# Nanobody variants against the BTB/POZ protein At4g08455

The target is the BTB/POZ domain-containing protein At4g08455 from Arabidopsis thaliana.

Target sequence: MRCISCREEYLPRNAGTCKECYVEAGETEEELKREIDDLKAKVAFLRLSSSLDHGTSSTSRSFTDVVLIASEDNAGSPPIPAHKSVLVSRSPVFKAMLENEMEESLSGTIKISDVSYDALRTFVYYLYTAEACLDEQMACDLLVMSEKYQVKHLKSYCERFLVTKLSPDNSLMTYAFAHQHNAKHVLDAALSQIVENMDKLTKREEYMELVEKDPRLIVEIYEAYLSKQVNTAAGGTSTSKTS

Starting nanobody, numbered sequentially along the chain: EVQLVESGGGLVQPGGSLRLSCAASRFTFSKYAMYWVRQAPGKGLEWVSEISNDGSLTKYPDSVKGRFTISRDNAKNTLYLQMNSLRPEDTAVYYCAADSYRPYPSGTKQYFDYRGQGTLVTVSS

Folding the sequences together gives this model.
């Protein structure tokens, strides 16, 4: 029996992994665990203090110098106080806005009329903590905001979440969404889901709507489907699978 | 930095006409279905019109069908709304808007991903 890692012959006891590769993998795992723990400690040290003392709410004196306002013009969302230094360091768009003597830099107010208060609050929280409480809708909202304000780290975070939520039922619209926003990891995952379920999805109303609204997306889906059919035929493998 | 700028609003008599324009920048205008929405004083946003990415499909609610015409020019990144036979109940701030395709239903939420500052249309004697 040969080790799947180093290809050396061995007595079968570690399911295709020789003793030497098994031990080396274990040592590497322990080294990585230590590195993870060290990085976690560094993150805890560097993390801005706004995040986790939630049991007592007192008026925070945080030396904020800007406020963000989500648009519900007359109803009024609460202003979100923030630090220009944090916004500038996380977003090239806020950097350009706040460093170039634009109205926002002078007034200390950033009005964002195309976002809900909850999405804006969650976005700002992410700029401080690199964490966000996501659901499916919030992940889409924050992905759009991350693209608008060029926060690449948040875009990747939202993409990973959306990939975990993919299903055949949402794959067409997820593909269209990812295509609009150049979200490659989500795009590729959604395309795989669509191609795997092509026979059912081409009968859905959403598919016909995409044919009319953006037929280039349909061409891309069909080309991927044809490519899979060619590769499957060239591979010459069984079509029957059990888990 | 502004991505959608509406213009062409003003005061007009009942039965009159106005043409609204919306200049788009800083996103790929041709990848988006575009919308006109309006907000009357003290009320929520009301959908007024929709146009597909390439302009081939348009939709209107019954309240404006036959009176309003949406169009777009993707070469100029501009959206238009021709409003004819205006009525006092058409008085509102008109916004041009874009929304992303969404993989999950958002319920009755009316926030768009991109929306301009609006232009005021007043229809009164």
């Amino acid at each position: 029996m040969r080790c799947i890692s180093c290809r050396e012959e061995y007595l079968p006891r570690n399911a295709g992994t020789c003793k030497e590769c098994y031990v080396e993998a274990g040592e590497t795992e322990e080294e990585l665990k230590r590195e993870i723990d060290d990085l976690k400690a560094k993150v805890a040290f560097l993390r801005l203090s706004s995040s986790l003392d939630h049991g007592t709410s007192s008026t925070s004196r945080s030396f904020t110098d800007v406020v963000l306002i989500a648009s519900e013009d007359n109803a009024g969302s609460p202003p979100i106080p923030a630090h220009k230094s944090v916004l500038v360091s996380r977003s090239p768009v806020f950097k350009a806005m706040l460093e170039n003597e634009m109205e926002e830099s002078l007034s200390g107010t950033i009005k964002i009329s195309d976002v809900s208060y909850d999405a804006l609050r969650t976005f700002v929280y992410y700029l401080y903590t690199a964490e966000a409480c996501l659901d499916e809708q919030m992940a889409c909202d924050l992905l759009v905001m991350s693209e608008k304000y060029q926060v690449k780290h948040l875009k990747s975070y939202c993409e990973r979440f959306l990939v975990t939520k993919l299903s055949p039922d949402n794959s067409l619209m997820t593909y269209a969404f990812a295509h609009q926003h150049n979200a490659k990891h989500v795009l590729d995952a959604a395309l795989s889901q669509i191609v795997e379920n092509m026979d059912k999805l081409t009968k859905r109303e959403e598919y016909m709507e995409l044919v009319e609204k953006d037929p280039r997306l349909i061409v891309e889906i069909y080309e991927a489907y044809l490519s899979k059919q060619v590769n499957t035929a060239a591979g010459g493998t069984s079509t029957s699978k059990t888990s | 930095e502004v991505q959608l700028v509406e213009s062409g609003g003003g005061l007009v008599q009942p039965g009159g006409s106005l043409r609204l324009s919306c200049a788009a920048s800083r996103f790929t205008f041709s990848k988006y279905a575009m919308y006109w929405v309006r907000q009357a004083p003290g009320k929520g946003l009301e959908w007024v019109s929709e146009i597909s990415n390439d302009g081939s499909l348009t939709k209107y609610p019954d309240s404006v069908k036959g009176r309003f015409t949406i169009s777009r020019d993707n070469a100029k990144n501009t959206l238009y709304l021709q409003m004819n036979s205006l009525r006092p109940e058409d008085t509102a701030v008109y916004y041009c808007a874009a929304d992303s395709y969404r993989p999950y239903p958002s319920g009755t939420k009316q926030y768009f991903d991109y929306r301009g500052q609006g232009t005021l249309v007043t229809v009164s004697s």

All structures here are computer models, and the effects on binding are predicted from those models rather than measured.

## Trial 1: Y to R at position 104

Binder Y104, in CDR3, rests against target E136 and N170, hydrogen-bonding to N170 and the K165 backbone. With arginine here, the modelled interface deteriorates sharply, and the binder cannot be placed reliably. A flexible, charged side chain is probably a poor substitute for the ring.

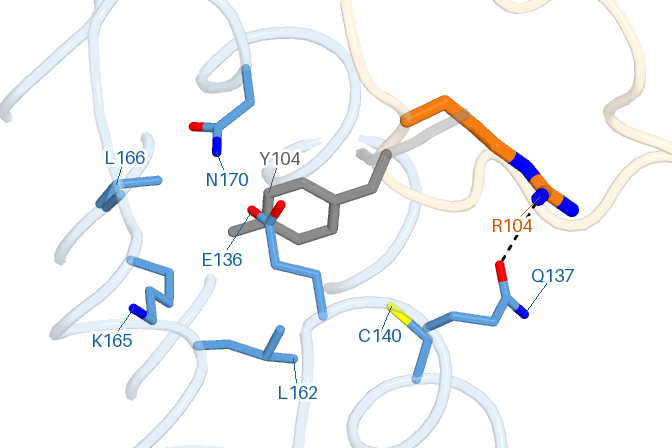
Y to R at position 104, with the old side chain in gray, the new one in orange and target residues, including E136, K165 and N170, in blue. These views use one predicted model apiece and draw its polar contacts as dashes; some don't hold up in repeat predictions, and the text doesn't count them.

## Trial 2: Y to K at position 104

Lysine replaces the same tyrosine beside target E136, K165 and N170. The variant is a poorer predicted binder than the start. K104 finds no stable partner, the binder shifts, and its Y101 and P103 lose contact with target M173. Despite the acidic E136, this site seems to favor a broad nonpolar surface over a positive charge.

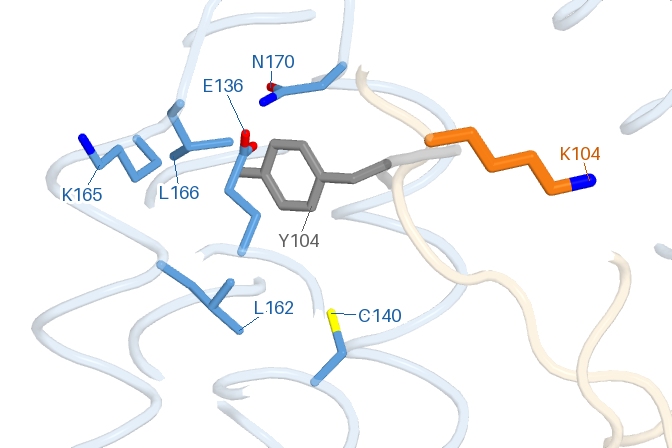
Y to K at position 104, near target E136, K165 and N170.

## Trial 3: R to I at position 102

In CDR3, R102 lies against target C140 and F177 and forms a salt bridge with D141. Isoleucine gives a far poorer predicted binder with no dependable binding position. The short, branched side chain cannot pair with D141, and it probably also lacks the reach to reproduce arginine's packing.

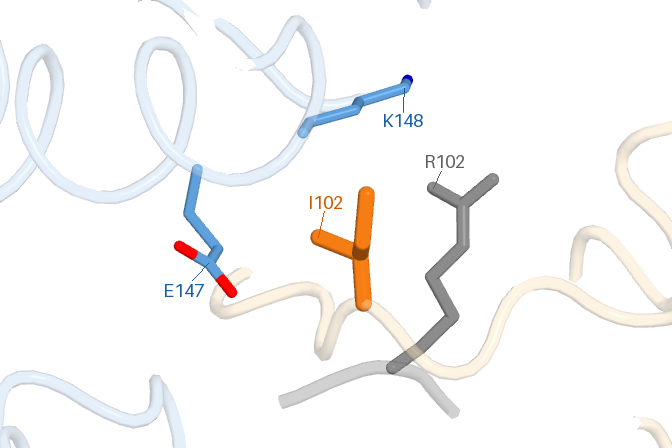
R to I at position 102, with the old binder laid onto the new pose and target E147 and K148 drawn.

## Trial 4: K to L at position 31

The CDR1 residue K31 touches target Q180 and hydrogen-bonds to it through the binder backbone. The modelled interface deteriorates greatly with leucine, leaving the binder's placement uncertain. The contacts do not explain so large an effect, since leucine could make the same backbone bond. The starting sequence remains the working design.

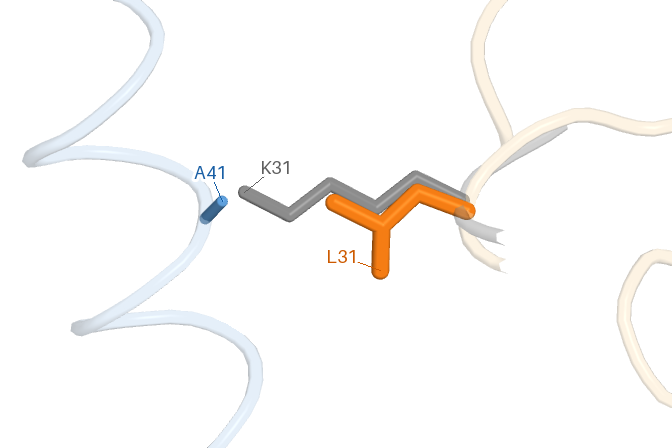
K to L at position 31, with the old binder laid onto the new pose and target A41 drawn.

## Trial 5: Y to F at position 104

This mutation removes the hydroxyl from binder Y104, which hydrogen-bonds to target N170 and the K165 backbone. The modelled interface improves, and F104 joins the working design.

The ring keeps its contacts with target E136 and N170 and now also packs against C140, L162 and K165. Elsewhere, binder A33 meets target K213, while binder R102 loses its salt bridge in this model. Together with the arginine and lysine results, this suggests that aromatic packing matters more at position 104 than hydrogen bonding does.

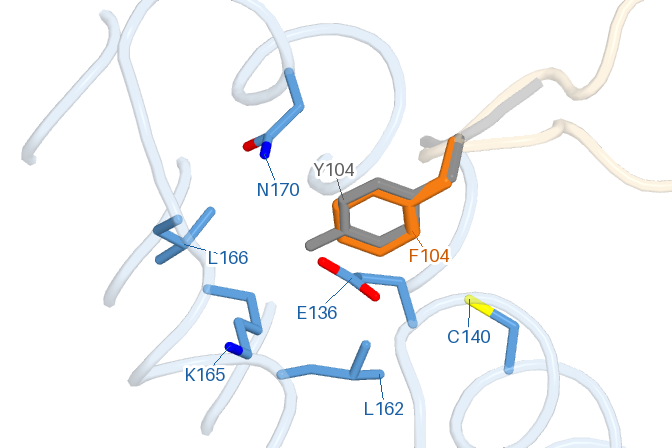
Y to F at position 104, among target E136, C140, L162, K165 and N170.

## Trial 6: A to D at position 33 and D to N at position 99

Binder A33, in CDR1, touches target K213, and binder D99, in CDR3, makes a backbone hydrogen bond to target Q180. With aspartate at 33 and asparagine at 99, predicted binding is essentially unchanged, so neither mutation is kept.

D33 forms a salt bridge with K213, but N99 only grazes Q180 and the binder shifts. Gains and losses may cancel, although the separate effects of the mutations are unknown.

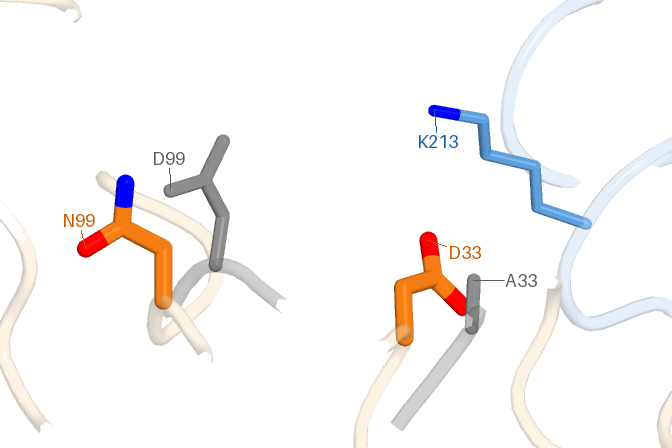
A to D at position 33 and D to N at position 99, with target K213.

## Trial 7: N to Q at position 53 and D to G at position 99

In CDR2, N53 contacts and hydrogen-bonds to target D214, and its backbone bonds to that of target K213. It becomes glutamine, while binder D99, whose backbone bonds to target Q180, becomes glycine. The result is a better predicted binder, and both mutations carry forward.

Q53 still lies against D214, and G99 retains the backbone bond. As the binder shifts, its E50 regains a salt bridge with target K213, and its Y101 touches target M173 and hydrogen-bonds to D214. The benefit may come from this reseating, but it cannot be assigned to either mutation alone.

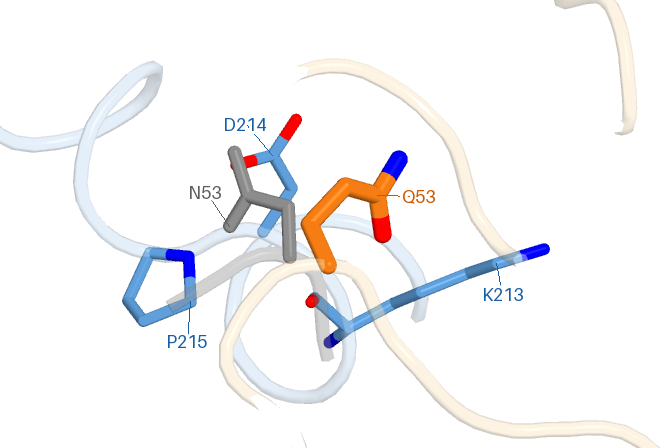
N to Q at position 53, beside target K213, D214 and P215.

## Trial 8: K to L at position 31

In the current working design, K31 touches target H179 and hydrogen-bonds to the H179 backbone, Q180 and N182. Substituting leucine leaves the modelled interface about as good as before, and the mutation is not adopted.

L31 keeps only the bond from its backbone to Q180, so lysine's side-chain contacts appear dispensable here. The contrast with trial 4 suggests that a mutation's effect depends on the surrounding sequence and on how the binder sits.

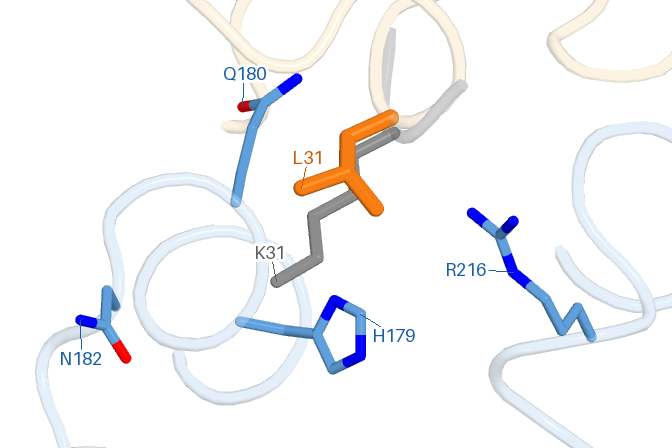
K to L at position 31, near target H179, Q180 and N182.

## Trial 9: Y to Q at position 32

Y32 of CDR1 leans on target Q180 and hydrogen-bonds to H181. Glutamine makes the design a much poorer predicted binder, with no trustworthy arrangement of the complex. Its amide can form hydrogen bonds but presumably cannot replace the ring's packing.

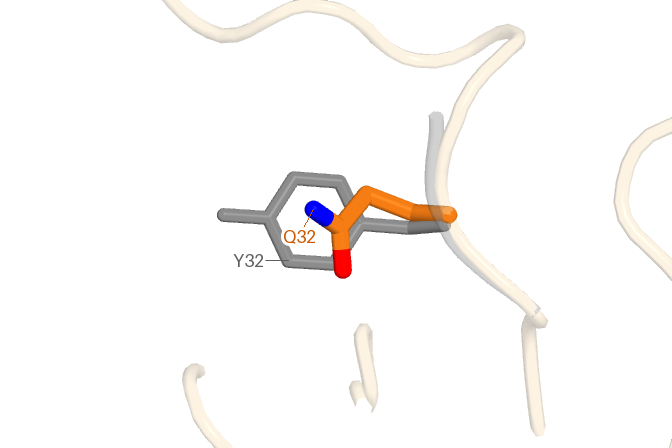
Y to Q at position 32, with the old binder laid onto the new pose and no target residue close enough to draw.

## Trial 10: L to H at position 57

Histidine replaces L57, a CDR2 residue that sits against target E212. The modelled interface deteriorates severely, and the binder's position is too uncertain to assign contacts. One possibility is that the polar imidazole is ill suited to packing along the carbon portion of the glutamate side chain.

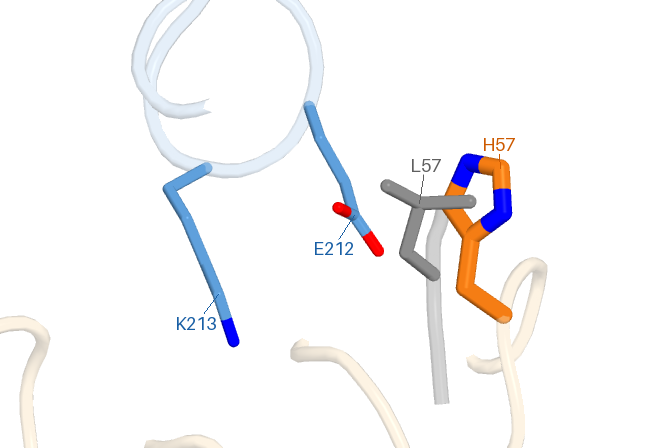
L to H at position 57, with target E212 and K213.

## Trial 11: L to F at position 57

Phenylalanine replaces the same leucine next to target E212. This variant is a better predicted binder and becomes the working design. F57 covers target K213 as well as E212. Although both are charged at their tips, their hydrocarbon stems probably suit a large nonpolar ring better than the smaller leucine or the more polar histidine.

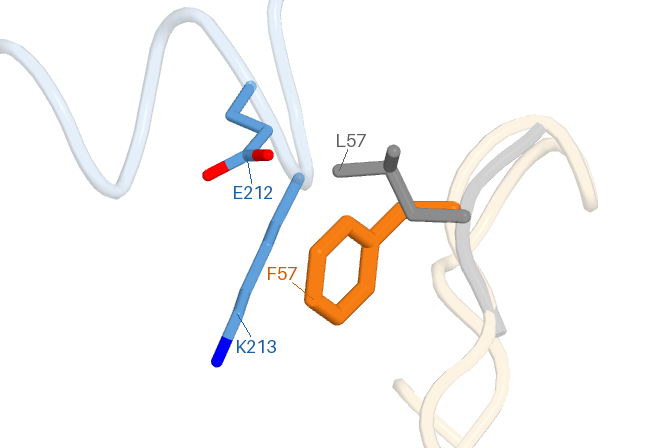
L to F at position 57, with target E212 and K213.

## Trial 12: Y to S at position 114

At the end of CDR3, Y114 lies against target K148. With serine, the modelled interface deteriorates, so tyrosine stays. Binder S114 merely brushes target D114, and its neighbor, binder D113, loses a backbone hydrogen bond to K148. Serine is probably too small to support this part of the interface.

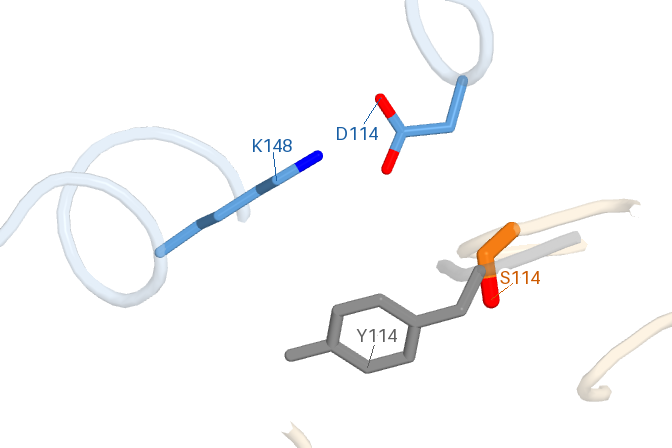
Y to S at position 114, near target D114 and K148.

## Trial 13: S to Q at position 52 and P to M at position 105

S52 in CDR2 contacts target K213, while P105 in CDR3 only just reaches target Q137. Changing them to glutamine and methionine yields a far poorer predicted binder, and the pair is dropped.

Q52 packs against target E212 and K213, and M105 against Q137, but binder Q53 loses a hydrogen bond to target D214. These contacts do not explain the size of the decline. Crowding at 52 or loss of proline's rigidity could contribute.

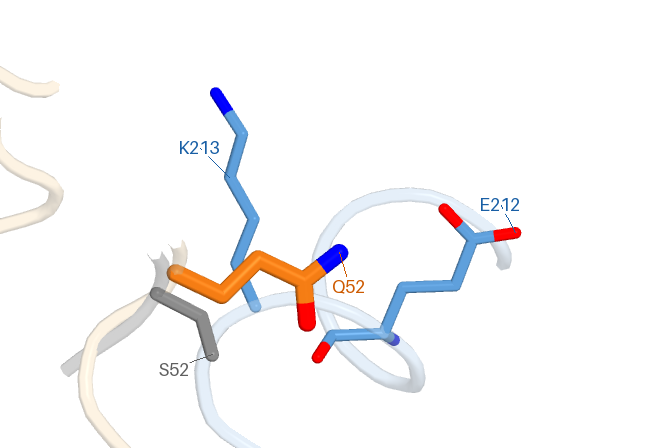
S to Q at position 52, beside target E212 and K213.

## Trial 14: Y to S at position 32 and S to D at position 106

Binder Y32, which rests on target Q180, becomes serine, and S106, a CDR3 residue without a lasting target contact, becomes aspartate. The modelled interface deteriorates greatly, with no reliable placement of the binder, and neither mutation is kept. Loss of the ring at 32 would fit trial 9, although the added charge at 106 may also matter.

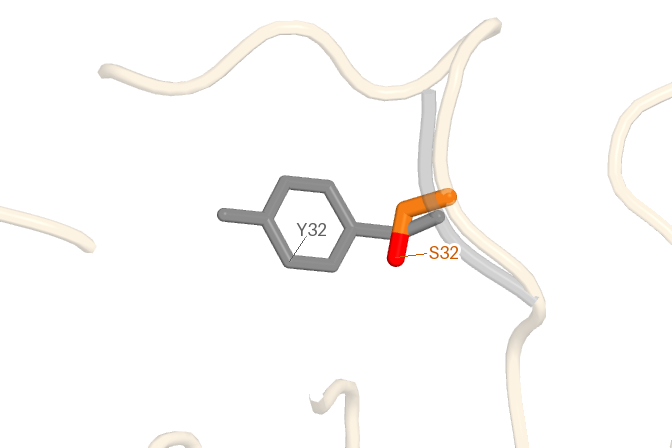
Y to S at position 32, with the old binder laid onto the new pose and no target residue close enough to draw.

## The final design

The best design of the series is: EVQLVESGGGLVQPGGSLRLSCAASRFTFSKYAMYWVRQAPGKGLEWVSEISQDGSFTKYPDSVKGRFTISRDNAKNTLYLQMNSLRPEDTAVYYCAAGSYRPFPSGTKQYFDYRGQGTLVTVSS

It carries N to Q at position 53, L to F at position 57, D to G at position 99 and Y to F at position 104. It is a far better predicted binder than the start, and its interface is modelled with confidence.

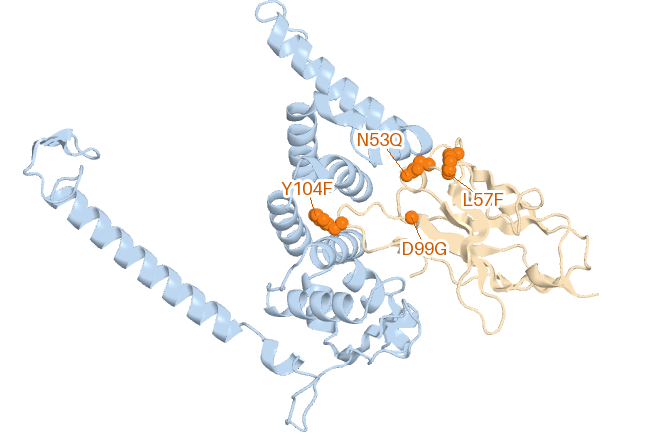
The final complex, with the target in pale blue, the binder in pale orange and the side chains that differ from the start as orange spheres.

## What the predictions favor

CDR3 carries the center of the modelled interface. Binder Y101, R102 and P103 gather around target F177, with Y101 also reaching M173, L210 and L217, and R102 pairing with D141. The predictions favor arginine over isoleucine at 102, and phenylalanine at 104 against target E136, C140 and N170. Positions 101 and 103 are not varied, so their importance is inferred from contacts alone.

Around this center, the models favor aromatic side chains on the binder: tyrosine at 32 against target Q180, phenylalanine at 57 across E212 and K213, and tyrosine at 114 against K148. Binder E50 supplies a countercharge to target K213, and Q53 and G99 are favored as a pair. Lysine is the safer choice at 31, where tolerance of leucine depends on context.

The predictions argue against a positive charge at 104, histidine at 57, and smaller polar residues in place of the rings at 32 and 114. They also disfavor combining glutamine at 52 with methionine at 105, even though both add local packing.